# Side-chain changes in a minibinder against an actinomycete transcriptional regulator

The target is a putative transcriptional regulator from Actinomycetes, and the sequence used here may represent just one of its domains.

Target sequence: MSRTETARGSAARRNLLHAAAAELSETGQLEVAAVARRAGVSTGLPYRYFGTRTGLLIAVLESFYDRLDDAAGLREYPESTWAARELHRIRDWVSFLYAEPLAPIALGGLVGDSEVAAAHTARLNTLIDIGARNMARAQRRGEIPADRDPEYLAAATLGGTNAVVSVALTRTPRPSPESVVDQLWAFVSGAVGLTAQTGSTA

The site is formed mostly by helices, with hydrophobic side chains interspersed among charged ones. The starting design, a 73-residue minibinder, met it chiefly through its second and third helices.

Starting sequence: RRLSRNAENVSFLWVFMYVQLSQFAINFFENDDDDDDDDDGDGDDERRRRRRRDAEEVVDALYDRFERRISSS

The predicted pose of the binder on its target:
């Protein structure tokens, strides 16, 4: 009895998260009553599991991030160079995004000049600084040329890769994931200076 | 040290995706479904502050999660 109710509880929680992701994907909204209705449960049940509407949203996004991190984001790659590791990561990243219903919504929300966005400038700058450190480390190790400002590289690749993926996910029909990977890599490798390195001079 | 080196090992691409989701959370609450597109003319400062707090709660939770994941990997 208890094990059956626990299994039903876990299934009910997964169904709620799935319904919430579907509501977000289809409508851009997260109304708790609509989520409960889609999941076939009482309106009280989402509040029981997630506390608030904001708590439900956090749970949905954390689930997305958990899967993204495992698929690409925090995955360690065995290749010996920055270029080979990051190209492999881009492949896994695009593959994940193509399979995720939330990806077009999550990527499409970047076009706000809101007071809230301005209040988060310090957090945004901290994230850009982490990306800049990654680029600077690759430069110090000689894995990419050291002639470009790593802060500008991080900022530019942020904007450019978002733009490419946002366009790709909204095209009808969607381009092949392989073609998107090729375009992303052409942009990133060019920006960091790898296409200026000619292996043919060896 | 190692924690600093671990932060430097985090791909710029991963950081970029966190920036995107943070922006999504901000825009989500700015475009919340109360369908009140004239609220800026309404002067409801408390409603706007509540939306800001909700967006910040989501961003903080995601940022806290980010820090936990890079510390454990």
């Amino acid at each position: 009895m208890s094990r059956t109710e626990t299994a039903r509880g876990s299934a009910a929680r997964r169904n709620l998260l799935h319904a919430a992701a579907a509501e977000l994907s289809e409508t851009g909204q997260l109304e708790v009553a609509a989520v409960a209705r889609r999941a076939g449960v009482s309106t009280g049940l989402p509040y029981r599991y997630f506390g608030t509407r904001t708590g439900l949203l956090i749970a949905v996004l954390e689930s997305f991030y958990d899967r993204l991190d495992d698929a690409a984001g925090l995955r360690e790659y065995p290749e010996s160079t920055w270029a080979a590791r990051e190209l492999h990561r881009i492949r896994d990243w695009v593959s994940f995004l193509y399979a995720e219903p939330l990806a077009p919504i999550a990527l499409g929300g970047l076009v706000g000049d809101s007071e809230v966005a301005a209040a988060h400038t310090a957090r945004l700058n901290t994230l850009i600084d982490i990306g800049a450190r990654n680029m600077a480390r690759a430069q110090r190790r000689g894995e990419i040329p050291a002639d470009r400002d790593p802060e500008y590289l991080a900022a530019a690749t942020l904007g450019g890769t978002n733009a490419v993926v946002s366009v790709a996910l909204t095209r009808t029909p969607r381009p092949s994931p392989e073609s998107v990977v090729d375009q992303l890599w052409a942009f990133v490798s060019g920006a960091v200076g790898l296409t200026a390195q000619t292996g043919s001079t060896a | 040290r190692r924690l600093s080196r671990n932060a430097e090992n985090v791909s710029f691409l991963w950081v970029f995706m966190y920036v995107q989701l943070s922006q999504f959370a901000i825009n989500f609450f700015e475009n919340d479904d109360d369908d009140d597109d004239d609220d800026d003319g309404d002067g409801d400062d408390e409603r706007r502050r509540r939306r800001r707090r909700d967006a910040e709660e989501v961003v903080d939770a995601l940022y806290d999660r980010f820090e936990r994941r890079i510390s454990s990997s």

All structures and outcomes described here came from computation, and no affinity was measured. Each trial changed the best design so far, called the reference, and was compared with it.

## Trial 1: L21M

Leu21, in the binder's second helix, lay against the target's Phe64, Tyr65 and Ala106. Changing it to methionine left predicted binding about the same. Met21 kept those neighbors and also reached the target's Leu61, but the added contact may have been offset by the cost of ordering a more flexible side chain. The starting design remained the reference.

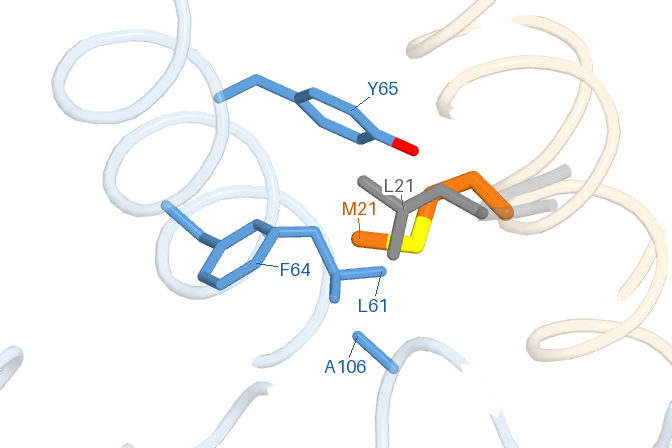
L21M beside target residues Leu61, Phe64, Tyr65 and Ala106, with the old side chain gray, the new one orange and the target's residues blue. These views use one predicted model apiece and draw its polar contacts as dashes; only those that persist from model to model count as bonds in the text.

## Trial 2: E57R and R65A

Both changes fell in the binder's third helix. Glu57 rested on the target's Thr54 and Ile58. Arg65 lay along the target's Glu62, Tyr65 and Asp66, hydrogen-bonded to the Tyr65 backbone and formed salt bridges with Asp66 and Asp69.

The double variant was a poorer predicted binder and was dropped. Arg57 retained only Thr54, while Ala65 merely grazed Glu62. Removing a positive charge from an acidic patch is a plausible cause, although neither change was tested alone.

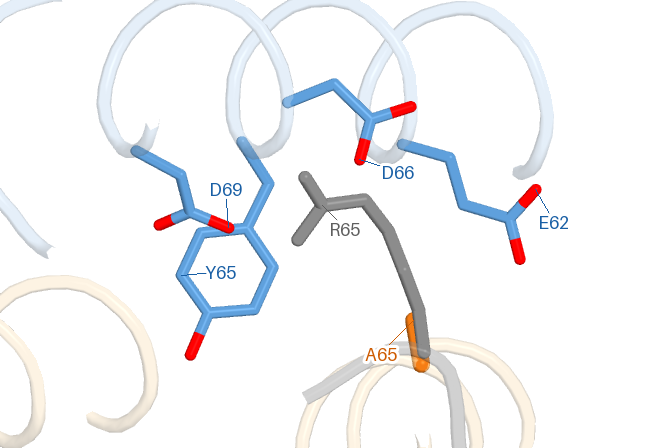
R65A with target residues Glu62, Tyr65, Asp66 and Asp69.

## Trial 3: Y63W

Tyr63, also in the binder's third helix, touched the target's Leu127. Tryptophan in its place gave a predicted gain, and this design became the reference.

Trp63 spanned the target's Arg123, Thr126 and Leu127. Nearby, the binder's Tyr18 gained a hydrogen bond to Arg123 while losing its packing against the target's Tyr65. The larger indole ring probably helped by covering more of the target helix, including the nonpolar parts of the arginine and threonine.

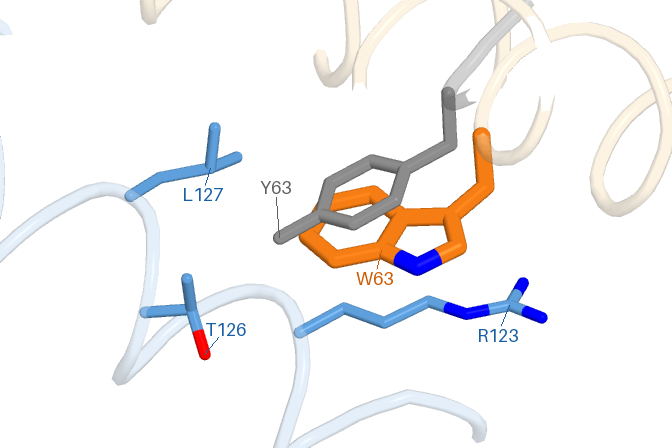
Y63W with target residues Arg123, Thr126 and Leu127.

## Trial 4: F12M

Near the start of the binder's second helix, Phe12 sat among the target's Trp82, Met135, Thr157 and Val188. With methionine there, the design was predicted to bind more weakly, so phenylalanine stayed.

Met12 held on to Met135 and Val188 and picked up Leu158, but lost Trp82 and Thr157. The binder's neighboring Ser11 also lost its hydrogen bond to the target's Glu86. A broad, rigid ring seems to fill this hydrophobic pocket better than a slender chain.

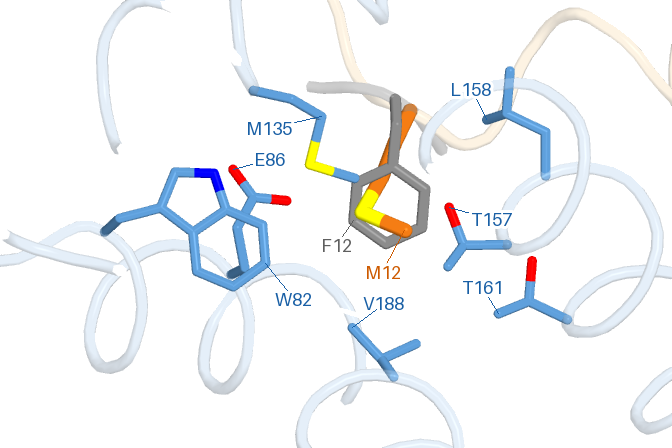
F12M among target residues Trp82, Glu86, Met135, Thr157, Leu158, Thr161 and Val188.

## Trial 5: V15I and R69V

Val15, in the binder's second helix, contacted the target's Leu127 and Ile130. Arg69, in the third, lay against the target's Asp69 and Leu74 and formed salt bridges with Asp66, Asp69 and Asp70.

Together the changes produced a better predicted binder, which became the reference. Ile15 kept the valine's contacts and extended to the target's Leu158, whereas Val69 touched only Leu74. Near the binder's N-terminus, Arg5 gained a salt bridge with the target's Glu76. Better hydrophobic filling may have outweighed the lost salt bridges, which often contribute little when exposed to water. The credit cannot be divided between the two changes.

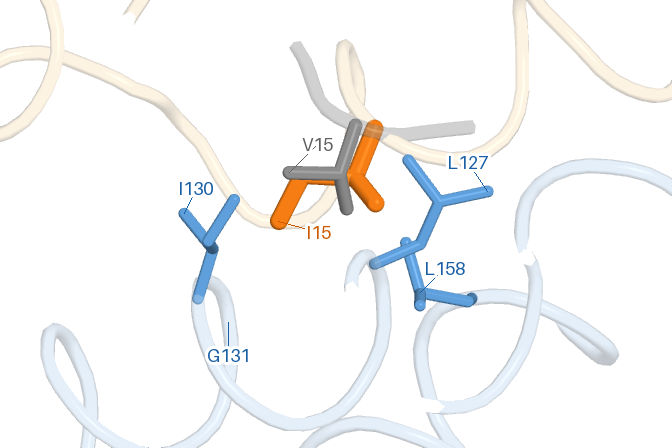
V15I with target residues Leu127, Ile130, Gly131 and Leu158.

## Trial 6: S4L and L21M

The binder's Ser4, in the N-terminal loop, had no stable contact with the target, and its Leu21 now touched the target's Phe64 and Tyr65. Changing both brought a predicted loss, and the pair was discarded.

Leu4 only brushed the target's Arg133, and Met21 again reached Leu61. The binder's Leu3, Arg5 and Asn6 lost their respective contacts with the target's Arg133, Glu76 and Leu74. L21M had been neutral in the starting design, so the cause might have been S4L, the combination or the altered reference.

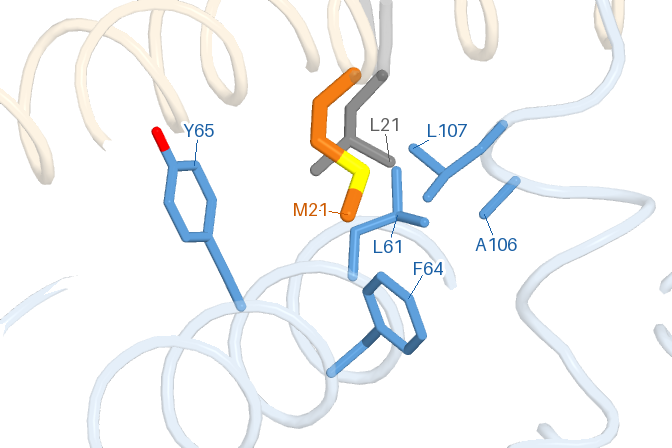
L21M with target residues Leu61, Phe64, Tyr65, Ala106 and Leu107.

## Trial 7: W14Y and W63Y

Trp14, in the binder's second helix, lay against the target's Tyr65, Asp69 and Gly73 and hydrogen-bonded to Asp69. The binder's Trp63 covered the target's Arg123, Thr126 and Leu127.

With tyrosine at both positions, the design was predicted to bind worse, and both tryptophans were retained. Tyr14 added the target's Leu74 but lacked the hydrogen bond, and Tyr63 touched only Arg123. Trial 3 suggests that reverting position 63 accounted for at least part of the loss, leaving the effect of W14Y uncertain.

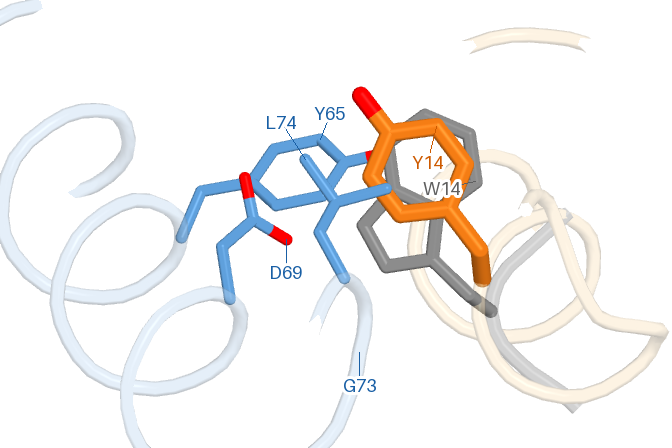
W14Y with target residues Tyr65, Asp69, Gly73 and Leu74.

## Trial 8: F16L

Phe16, in the binder's second helix, rested on the target's Leu158 and Asn162. The change to leucine was expected to hurt binding and was not kept.

Leu16 nevertheless preserved those contacts and added the target's Trp93 and Thr161, so the local contacts do not explain the result. The flat ring may have filled the space better, or the accompanying loss of binder contacts with the target's Leu74 and Glu76 may have mattered.

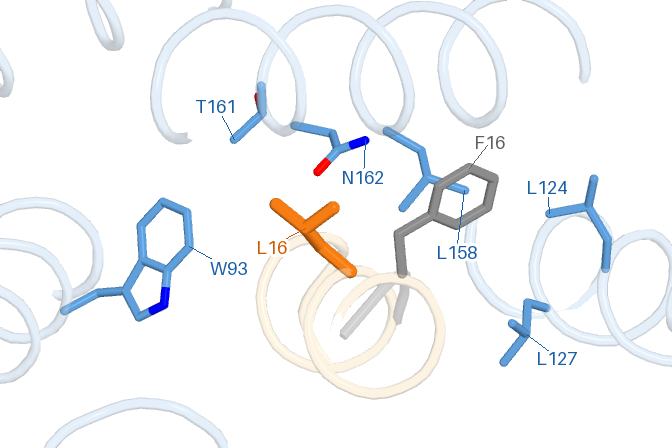
F16L among target residues Trp93, Leu124, Leu127, Leu158, Thr161 and Asn162.

## Trial 9: L13Y

Leu13, in the same binder helix, nestled against the target's Ile90, Trp93 and Thr161. Tyrosine made no clear difference to predicted binding, and the reference stood.

Tyr13 kept these partners, added the target's Arg89 and formed hydrogen bonds with Asn162 and the Ile90 backbone. Meanwhile, the binder's Ser11 and Phe12 lost contact with the target's Glu86, so gains and losses may have canceled.

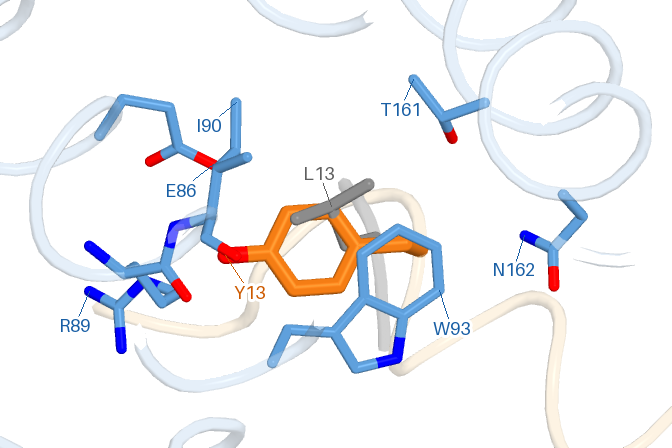
L13Y among target residues Glu86, Arg89, Ile90, Trp93, Thr161 and Asn162.

## Trial 10: D54E

Asp54, in the binder's third helix, scarcely reached the target's Thr54. Lengthening it to glutamate was predicted to be neutral, so aspartate stayed. Glu54 did hydrogen-bond to the threonine, but such a bond at the margin of an interface may do little more than replace one with water.

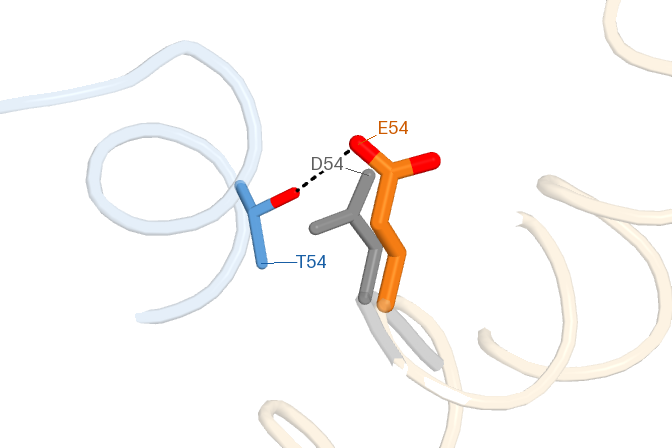
D54E beside the target's Thr54.

## Trial 11: V10I

Val10, in the loop before the binder's second helix, touched the target's Ile130 and made a backbone hydrogen bond to Asn134. The isoleucine variant was expected to bind about as well and was not adopted. Ile10 made the same contacts, suggesting that its extra methylene found little to cover.

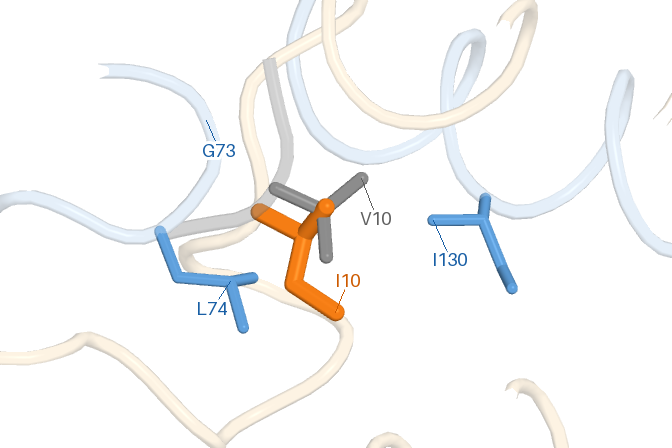
V10I with target residues Gly73, Leu74 and Ile130.

## Trial 12: S4L

The binder's Ser4, which had no lasting target partner, was now changed to leucine alone. Predicted binding was essentially unchanged, and the reference stayed.

Leu4 again just grazed the target's Arg133, apparently burying too little surface to matter. The binder's Leu3 and Asn6 lost their contacts here too, which weakens that explanation for trial 6. The earlier loss therefore seems to have required Met21, either alone in this reference or together with Leu4.

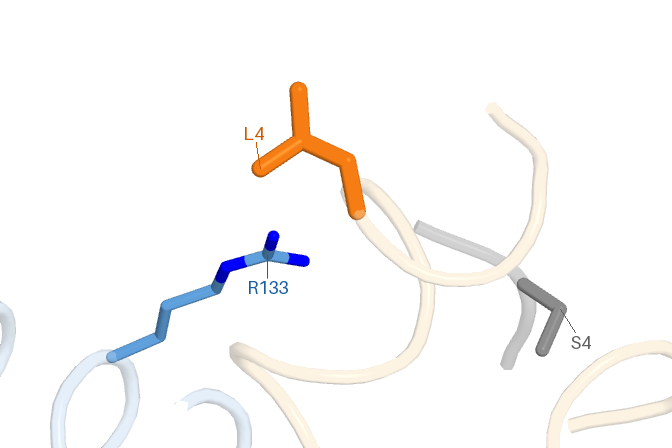
S4L near the target's Arg133, with the old binder superimposed on the new pose.

## Trial 13: D33P

Asp33, in the acidic loop after the binder's second helix, made only glancing contact with the target's Gln29. Proline yielded neither a predicted gain nor a loss and was set aside. Pro33 settled against Gln29, but this peripheral contact was probably too small to count.

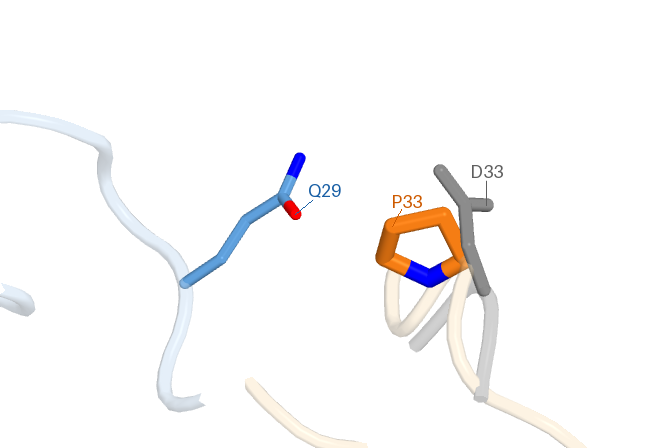
D33P beside the target's Gln29.

## Trial 14: Q23R

Gln23, in the binder's second helix, hydrogen-bonded to the side chain and backbone of the target's Glu115. With arginine there, predicted binding stayed level, and glutamine was retained. Arg23 gave up those bonds for a salt bridge with the target's Asp113, apparently an even exchange within one acidic loop and its surroundings.

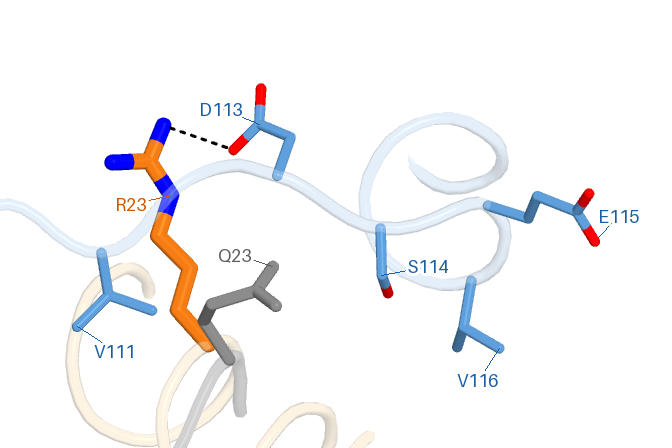
Q23R with target residues Val111, Asp113, Ser114, Glu115 and Val116.

## Trial 15: L13Y and Q23R

This trial combined changes at the binder's Leu13, which touched the target's Ile90, Trp93 and Thr161, and its Gln23, which bonded to the target's Glu115. The pair was predicted to bind much like the reference and was not carried forward.

Tyr13 again added Arg89, this time without its hydrogen bonds, and Arg23 again paired with Asp113. The two individually neutral changes showed no sign of reinforcing each other.

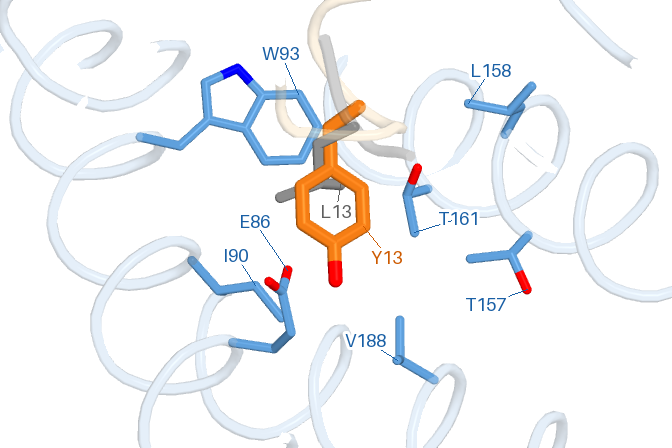
L13Y among target residues Glu86, Ile90, Trp93, Thr157, Leu158, Thr161 and Val188.

## Trial 16: L13M

The binder's Leu13, seated against the target's Ile90, Trp93 and Thr161, was changed to methionine. The prediction showed no real difference, so leucine stayed. Met13 touched the same residues. Taken with the tyrosine variants, this suggests a pocket that accepts large, mostly nonpolar side chains of several shapes.

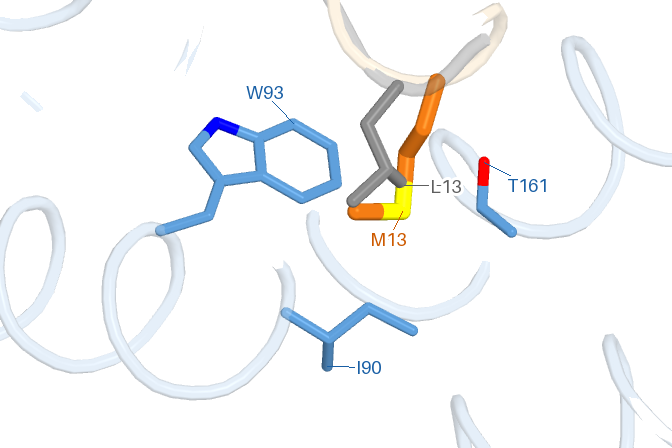
L13M with target residues Ile90, Trp93 and Thr161.

## The final design

The best design was that of trial 5, carrying V15I, Y63W and R69V. It was predicted to bind more tightly than the starting design, and its interface was modelled with confidence.

Final sequence: RRLSRNAENVSFLWIFMYVQLSQFAINFFENDDDDDDDDDGDGDDERRRRRRRDAEEVVDALWDRFERVISSS

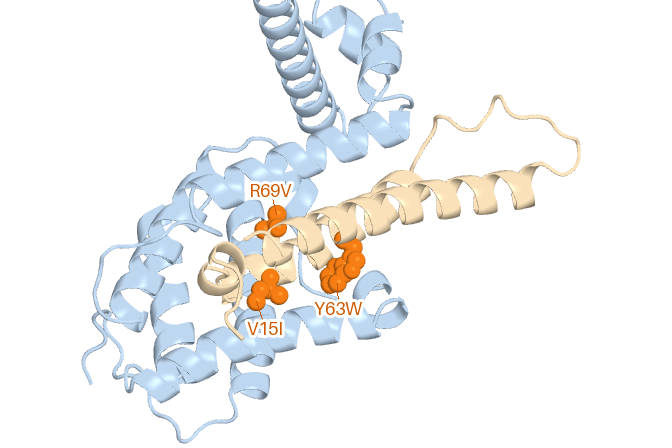
The final complex, with the target pale blue, the binder pale orange and the side chains that differ from the start shown as orange spheres.

## What the target wants from a binder

The predictions favor a hydrophobic second helix with aromatic rings at key positions: Phe12 in the target's Trp82, Met135 and Val188 pocket, and Phe16 against its Leu158 and Asn162. Binder position 13 accepted leucine, methionine or tyrosine. Further along, the binder's Phe24, Phe28 and Phe29 covered the region around the target's Leu24, Leu57 and Leu61, although they were never varied.

On the third helix, the predictions favor tryptophan at position 63, spread over the target's Arg123, Thr126 and Leu127. Ile15 and Val69 were favored as a pair, facing the target's Leu127 and Leu74 respectively. The binder's Trp14 and Arg65, both bonded to the target's Asp69, are worth keeping, though the evidence for each comes from a double change.

The changes to avoid are those that shrink the rings at binder positions 12, 16 and 63, along with the pairings of E57R with R65A and S4L with L21M. New contacts at positions 4, 23, 33 and 54 brought no predicted benefit by themselves. Overall, the predictions favor well-fitted nonpolar surface over additional polar contacts at the margins.